# A minibinder for a lipocalin-like protein from Owenweeksia hongkongensis

The starting design, a 76-residue minibinder, meets this lipocalin-like domain-containing protein with its first helix and first strand. All structures and binding effects described here are predicted by computation, not measured.

Target: MGKYFLSIFLLITGNSIIAQVDIELLHKRWTQAFLNDSNAVVPIGLTRGGLDHIIFSEDGELTFEGAPMCGIGLNYYGDWALNSKDSILTLRYTSKQDIFSGESQIDETEVYKIEKLSPTNLILSELNSKDPRRLSWLYESK

Starting design: QEVSPSLVRFIEYMVQRHFEFLKRYIEKYGEDGEITFTLNGVVVILRVDDDGNIVVRMRFVDEPEESAQELRLSPQ

Predicted structure:
């Protein structure tokens, strides 16, 4: 079956000539945020520790800079891939480094649907979960 | 007053996402076995219980400790 006319990609939302994800918007260092009860992406104000960041490099490399709310020094590395037709983002972590254990090899995969991608907002939902969580990230150019 | 469901769920996610790291961090750097921080006006207190769970208490900064909500989280 050929492409349904773009209608499957874009008119599902009624304004979706741009149903495909714009991969160029992903090439940023995103800062962890959360999605409030009104479905708005809200920055996190934290008195200690740091925020997580995620980086989707143009060459397909993935960096997760972890600074859990009260901790630091937890990084994950690997690769990412985008199925732009289905808006599916796959994250594969192949190593991690933390301040307690040093570097170790891992094999962890996370698969998300991209629900929103704009110059400043990224909203992901877990796939293959009975109670999928929605995760949000911000890009602040300043 | 209760911490919003979305914020509680976010805290739960963050603790579970980083569970083993946080457990070791609390055990090494906790003051009397606890780590405390404030997230968007909510005081969050983490400790590790005898079963190895992370116990999370949450309250607004201007509310009494008796009003705190509590979660008991195990590794995912």
């Amino acid at each position: 079956m050929g492409k349904y006319f773009l209608s499957i990609f874009l008119l599902i939302t009624g304004n979706s000539i741009i149903a495909q994800v714009d991969i160029e918007l992903l090439h940023k260092r995103w800062t962890q945020a959360f999605l409030n009860d009104s479905n708005a992406v809200v920055p996190i104000g934290l008195t200690r520790g740091g925020l997580d960041h995620i980086i989707f490099s143009e060459d397909g490399e993935l960096t997760f800079e972890g600074a859990p709310m009260c901790g630091i020094g937890l990084n994950y590395y690997g690769d990412w891939a985008l199925n732009s037709k289905d808006s599916i983002l796959t994250l594969r972590y192949t190593s991690k480094q933390d301040i307690f254990s040093g570097e170790s090899q891992i094999d962890e995969t996370e698969v998300y649907k991209i629900e929103k991608l704009s110059p400043t907002n990224l909203i992901l939902s877990e796939l293959n979960s009975k109670d999928p969580r929605r995760l949000s990230w911000l890009y602040e150019s300043k | 007053q209760e911490v919003s469901p979305s914020l509680v769920r976010f805290i739960e996610y963050m603790v579970q996402r980083h569970f083993e790291f946080l457990k070791r961090y609390i055990e090494k750097y906790g003051e009397d076995g606890e780590i405390t921080f404030t997230l968007n006006g909510v005081v969050v207190i983490l400790r590790v219980d005898d079963d190895g769970n992370i116990v999370v208490r949450m309250r607004f900064v201007d509310e009494p400790e008796e009003s705190a909500q509590e979660l008991r989280l195990s590794p995912q």

The helix runs from target Phe34 and Asp37, past Leu135 and Glu110, to a hydrophobic patch around Pro68 and Phe100. The strand and the loop after it follow target Gly45 to Thr47. Each mutant is made from, and compared with, the template, the best design so far. Edited residues are the binder's, and the residues they touch are the target's.

## Along the helix

The first mutant combines Leu7 to Phe, Tyr13 to Phe and Gly41 to Asn. Leu7 touches target Phe34, Tyr13 lies against Arg133 and Leu135, and Gly41 has no steady partner. The combination is computed to be unfavorable. Both phenylalanines keep the old partners and Asn41 finds none, but contacts with target Ile99 and Leu46 disappear elsewhere. No single edit can be blamed.

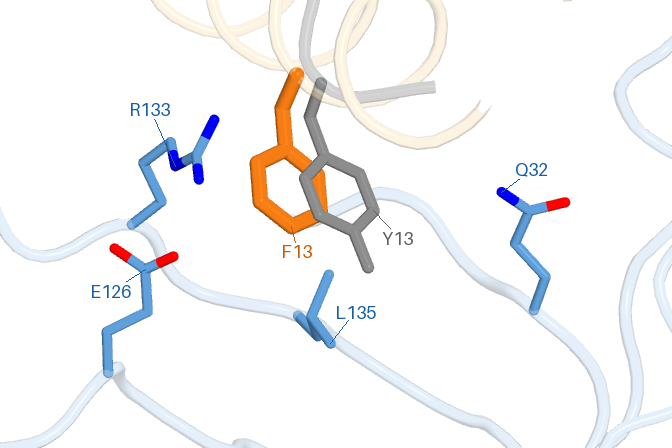
Tyr13 to Phe near target Arg133 and Leu135, with the old side chain gray, the new one orange and target residues blue. In every panel, a dashed line is a polar contact in that particular model; some don't hold up in repeat predictions, and the text doesn't count them.

His18 to Phe, Phe21 to Leu and Arg24 to Phe come next. His18 hydrogen-bonds to target Asp52, Phe21 sits among Pro68, Ile72, Leu74 and Phe100, and Arg24 reaches Phe100 and Ser101. This mutant is computed to be strongly unfavorable, and no reliable binding arrangement emerges. Losing the well-surrounded Phe21 ring may contribute.

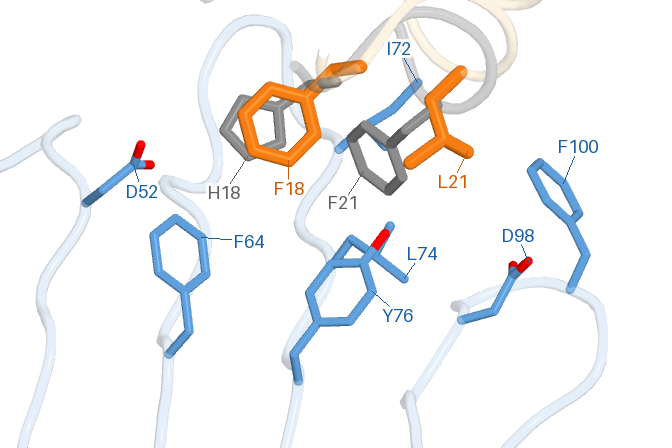
Phe21 to Leu and His18 to Phe, with target Asp52, Phe64, Leu74 and Phe100.

Met14 to Ala shortens a side chain touching target Gln32 and Met69. The edit is computed to be neutral. Alanine still reaches Met69, so the extra length seems dispensable.

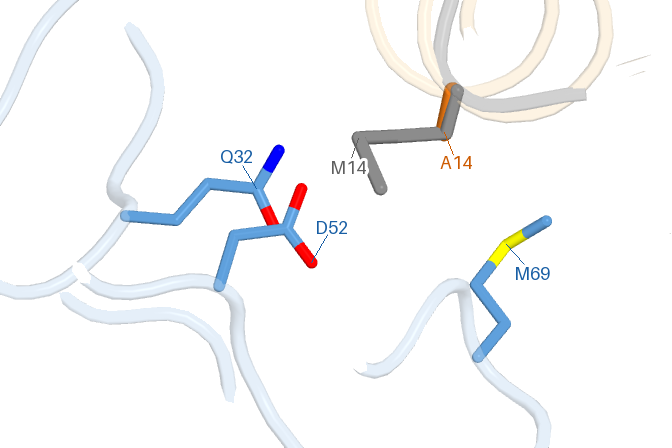
Met14 to Ala beside target Gln32 and Met69.

## The strand and the helix's polar surroundings

Tyr13 to Leu, at target Arg133 and Leu135, joins Thr38 to Ile and Leu39 to Ile. Thr38 pairs with target Thr47, and Leu39 rests against Ile44 and Leu46. Together they are computed to be unfavorable. Ile38 keeps the backbone pairing, but Leu13 loses Leu135 and Ile39 trades its partners for Met69. Either loss of hydrophobic contact could be costly.

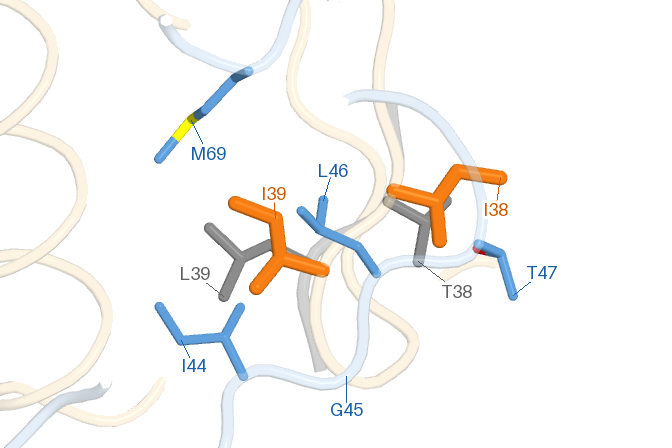
Thr38 to Ile and Leu39 to Ile, with target Ile44, Leu46, Thr47 and Met69.

Another mutant carries Ser6 to Asn, Gln16 to Lys and His18 to Arg. Ser6 hydrogen-bonds to target Asp37, Gln16 grazes Arg133, and His18 meets Asp52, Phe64, Pro68 and Leu74. The computed effect is negligible. Asn6 still bonds to Asp37, and Lys16 has no steady partner. Arg18 forms a salt bridge with Asp52, perhaps offsetting its loss of Phe64 and Leu74.

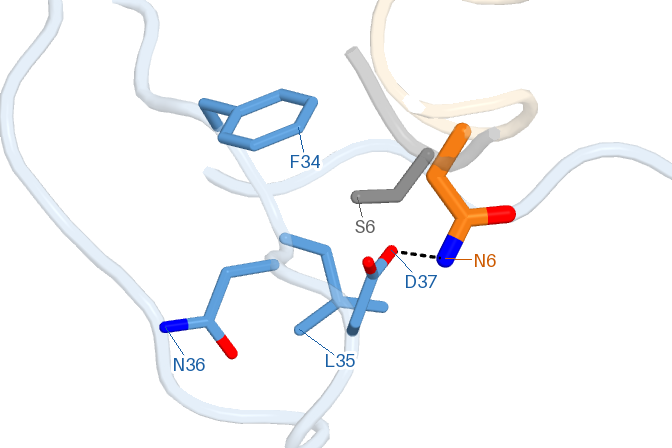
Ser6 to Asn near target Phe34, Asn36 and Asp37.

Tyr13 to Arg, alone, replaces the ring against target Arg133 and Leu135. It is computed to be unfavorable. The arginine bonds to the backbone of target Arg134 but loses Leu135 and brings positive charge close to Arg133, which probably repels it.

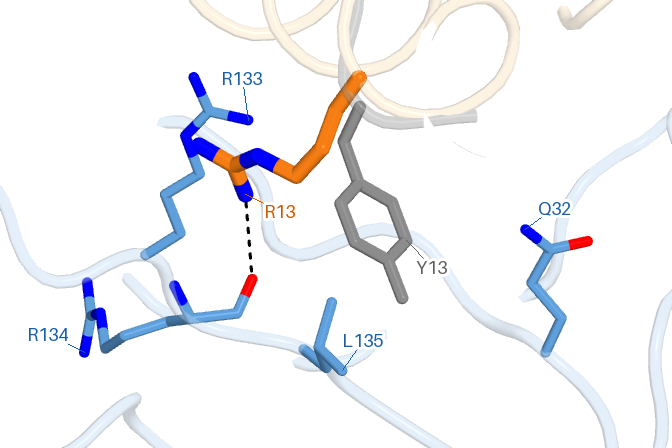
Tyr13 to Arg beside target Arg133, Arg134 and Leu135.

Met14 to Phe, Arg17 to Leu and Thr38 to Arg alter residues that respectively touch target Gln32 and Met69, form a salt bridge with Glu110, and pair with Thr47. The set is computed to be unfavorable. Phe14 moves to Pro68, and Arg38 keeps the pairing. Leu17 cannot make the salt bridge, a plausible cause.

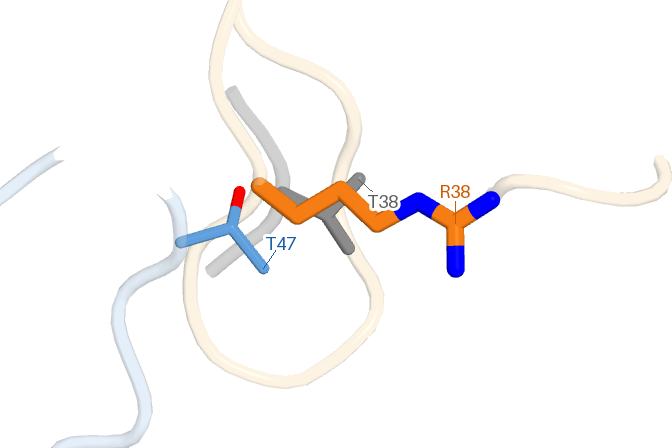
Thr38 to Arg beside target Thr47.

Thr38 to Val removes the hydroxyl beside target Thr47. The change is computed to make little difference. The side-chain hydrogen bond goes while backbone pairing and packing remain, suggesting that the hydroxyl adds little.

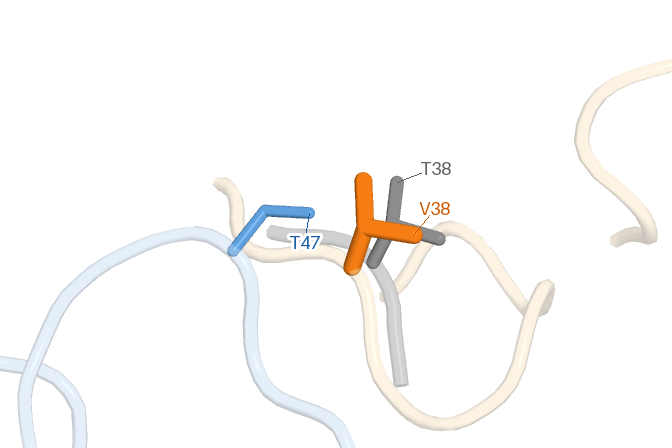
Thr38 to Val beside target Thr47.

## Around target Phe34, Pro68 and Phe100

Ile11 to Tyr, Leu22 to Ile and Arg24 to Ala are made together. Ile11 brushes target Met69, Leu22 touches Pro68, and Arg24 contacts Phe100 and Ser101. The result is computed to be unfavorable. Tyr11 has no steady partner, Ile22 adds Met69, and Ala24 loses the Ser101 hydrogen bond. The binder also shifts, and its Ser6 loses part of its hold on target Asp37, which may explain the cost.

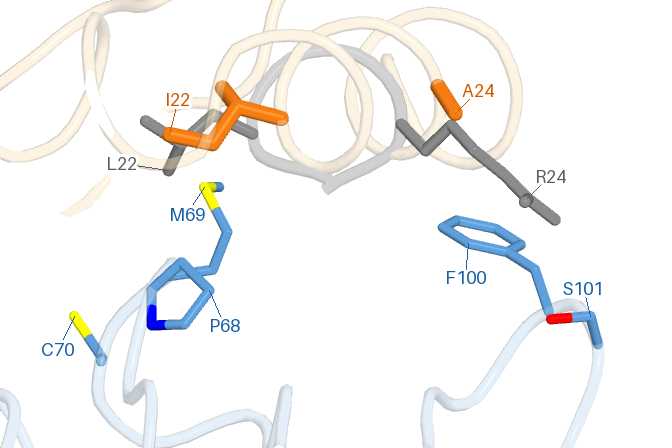
Leu22 to Ile and Arg24 to Ala, with target Pro68, Met69, Phe100 and Ser101.

Leu7 to Ala accompanies Tyr25 to Leu and Thr38 to Ile. Leu7 touches target Phe34, Tyr25 meets Cys70 and Phe100, and Thr38 pairs with Thr47. These edits are computed to be strongly unfavorable. Leu25 contacts Met69 and Phe100, and Ile38 stays paired. Ala7 no longer reaches Phe34 and the binder's Ser6 loosens from Asp37, so this end of the helix may be poorly anchored.

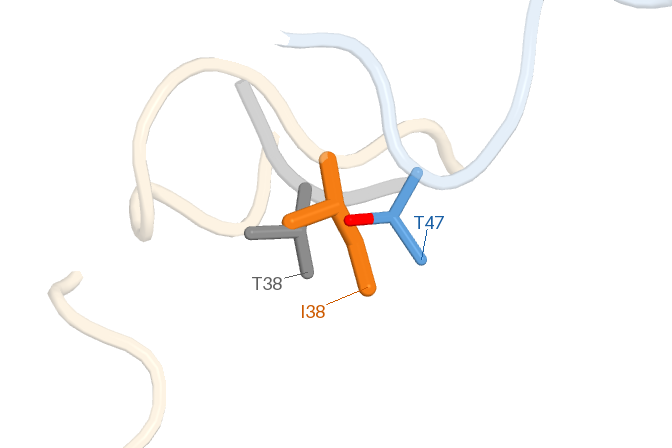
Thr38 to Ile beside target Thr47.

Leu7 to Phe, at target Phe34, is paired with His18 to Asn, at Asp52, Phe64, Pro68 and Leu74. The pair is computed to be favorable, and both edits enter the template. Phe7 keeps Phe34, while Asn18 retains only Pro68. Elsewhere, the binder's Met14 gains Pro68 and its Lys28 gains Phe100. Aromatic packing or a better-seated helix could be responsible, but the two edits cannot be separated.

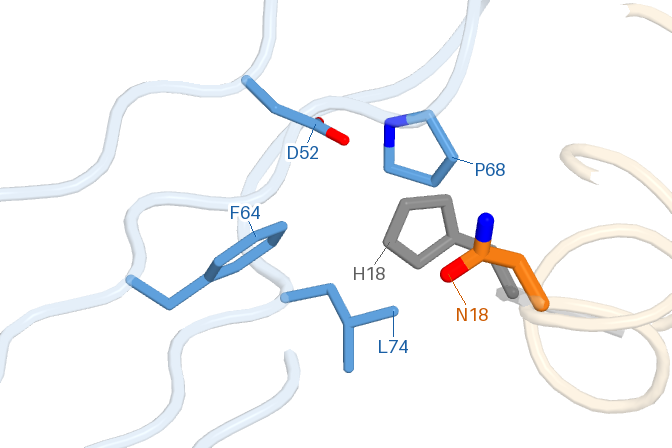
His18 to Asn among target Asp52, Phe64, Pro68 and Leu74.

Lys28 to Asp and Thr36 to Val change residues that lean on target Phe100 and skim Arg48, respectively. The mutant is computed to be about level with the template. Both new side chains make only glancing contact, suggesting that these positions are peripheral.

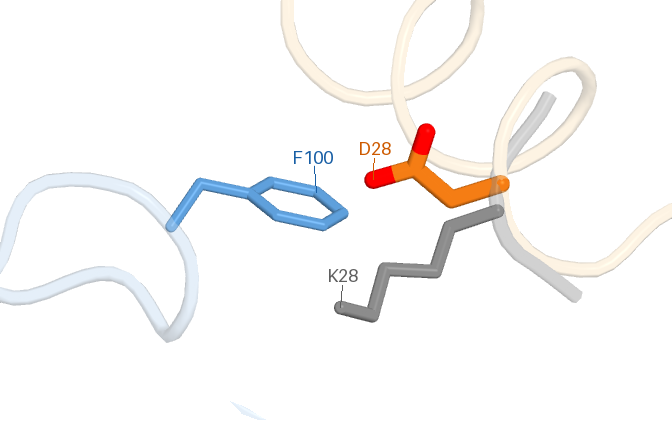
Lys28 to Asp near target Phe100.

Tyr25 to Leu and Thr38 to Ile return, now with Phe60 to Tyr. Tyr25 bonds to the backbone of target Cys70 and touches Phe100, Thr38 pairs with Thr47, and Phe60 has no steady target contact. This combination is computed to be favorable, and all three edits carry forward. Leu25 gives up the hydrogen bond but nestles against Cys70, Ile72 and Phe100. Ile38 extends pairing and packing to Arg48, and Tyr60 stays off the target. The result casts suspicion on Ala7 in the earlier mutant with Leu25 and Ile38, although the template also differs.

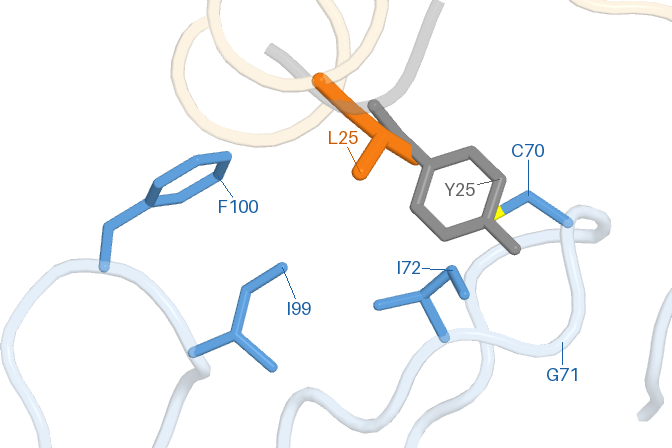
Tyr25 to Leu among target Cys70, Ile72 and Phe100.

## The aromatic sites and target Glu110

Tyr13 to Trp enlarges the ring at target Arg133 and Leu135, while Ile38 to Thr restores the original residue at Thr47 and Arg48. The pair is computed to be strongly unfavorable. Trp13 keeps both partners, but Thr38 holds only the backbone pairing with Thr47. Lost strand contact, the bulkier ring, or both may be responsible.

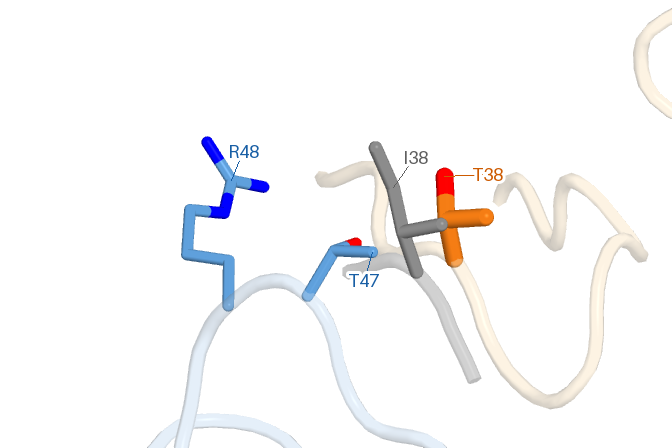
Ile38 to Thr beside target Thr47 and Arg48.

Tyr13 to Trp and Ile38 to Ser revisit those sites, along with Phe21 to Ile in the patch between target Pro68 and Phe100. Again the computed effect is strongly unfavorable. Trp13 keeps its partners, Ser38 loses Arg48, and Ile21 loses Pro68 and Ile72. Isoleucine seems too small to span the patch, though its share of the cost is unknown.

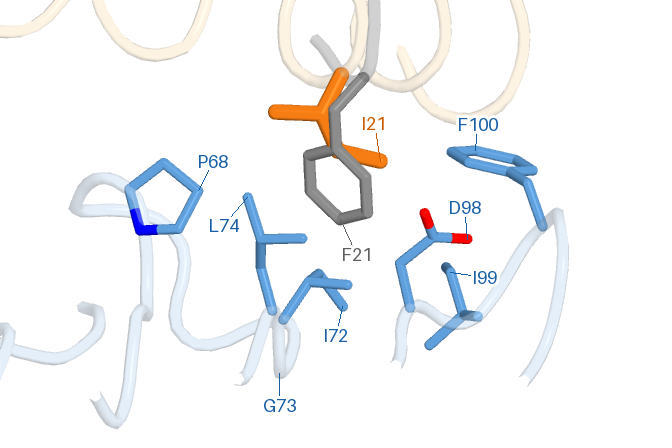
Phe21 to Ile among target Pro68, Ile72, Leu74 and Phe100.

Tyr13 to Phe, alone, removes the hydroxyl from the ring at target Arg133 and Leu135. This edit is computed to be favorable and joins the template. The ring keeps both partners, and the binder's Arg17 gains Leu135 and a hydrogen bond to Tyr112, perhaps because it settles better beside the smaller ring. Since Phe7 and Phe13 both appear in favorable mutants, the first mutant's setback may reflect Asn41 or the different template.

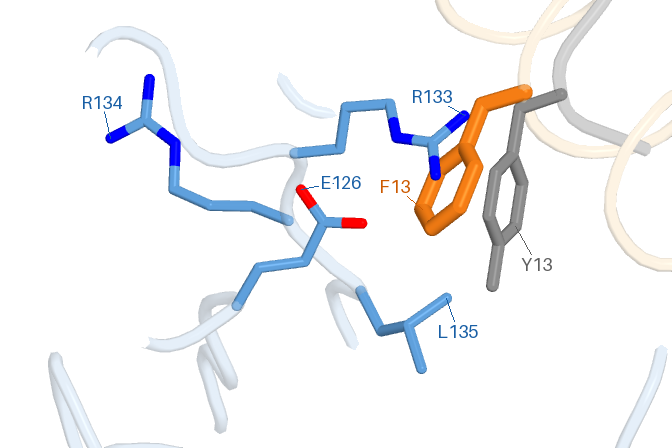
Tyr13 to Phe near target Glu126, Arg133 and Leu135.

Phe7 to Gln, Phe13 to Leu and Arg17 to Gly replace the contacts with target Phe34, with Arg133 and Leu135, and with Glu110 and Tyr112. The mutant is computed to be strongly unfavorable, and its placement on the target is uncertain. Removing both rings and the salt bridge probably costs too much, and glycine may also weaken the helix.

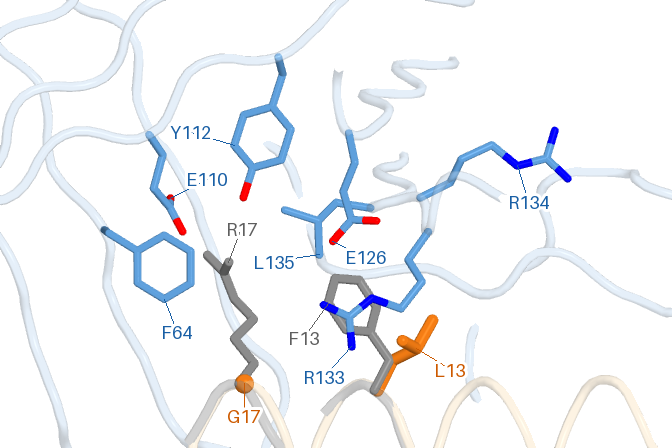
Arg17 to Gly and Phe13 to Leu, laid onto the template's pose, with target Glu110, Tyr112, Arg133 and Leu135.

Arg17 to Ala comes with Phe21 to Trp and Leu22 to Phe. Arg17 bridges to target Glu110, Phe21 fills the hydrophobic patch, and Leu22 only brushes Pro68, Met69 and Cys70. The trio is computed to be strongly unfavorable. Trp21 keeps much of the patch and Phe22 settles against Pro68 and Met69, but Ala17 has no steady contact. The missing arginine is a likely cause, though the larger rings may also fit poorly.

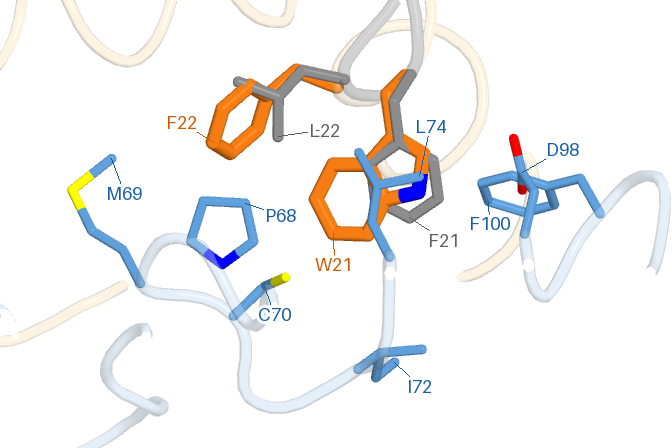
Phe21 to Trp and Leu22 to Phe, with target Pro68, Met69, Ile72 and Phe100.

## What the target wants

The best design carries Leu7 to Phe, Tyr13 to Phe, His18 to Asn, Tyr25 to Leu, Thr38 to Ile and Phe60 to Tyr. It is computed to be far more favorable than the start, with a confidently predicted interface.

Final design: QEVSPSFVRFIEFMVQRNFEFLKRLIEKYGEDGEITFILNGVVVILRVDDDGNIVVRMRYVDEPEESAQELRLSPQ

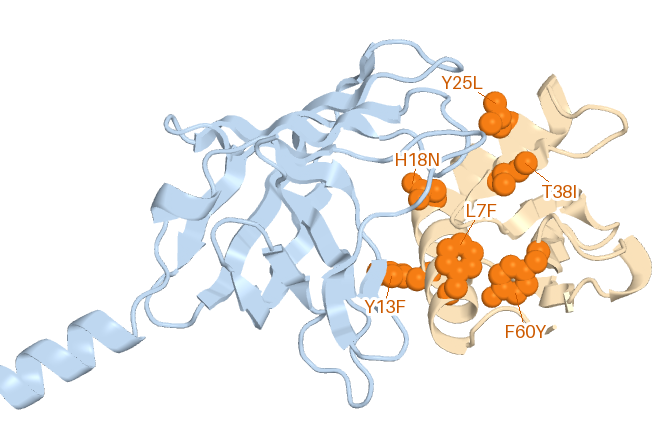
The final complex, with the target pale blue, the binder pale orange and side chains that differ from the start as orange spheres.

The predictions favor a helix with phenylalanine at binder positions 7, 13 and 21, facing target Phe34, the Arg133 and Leu135 pair, and the patch from Pro68 to Phe100. The binder's Phe10, never edited, also contacts Phe34. The predictions favor keeping Arg17 for target Glu110 and Tyr112, and a hydrogen-bonding residue at position 6 for Asp37. Asn18 and Leu25 suit the modelled interface, while positions 14, 28 and 36 tolerate the changes tried.

On the strand, the predictions favor backbone pairing with target Thr47 and Arg48, with binder Ile38 alongside and Leu39 against Ile44 and Leu46. They argue against positive charge at position 13 and, less firmly because those edits came in groups, against shrinking position 7, putting leucine or tryptophan at 13, replacing Arg17 or Phe21, and exchanging Ile38 for a small polar residue.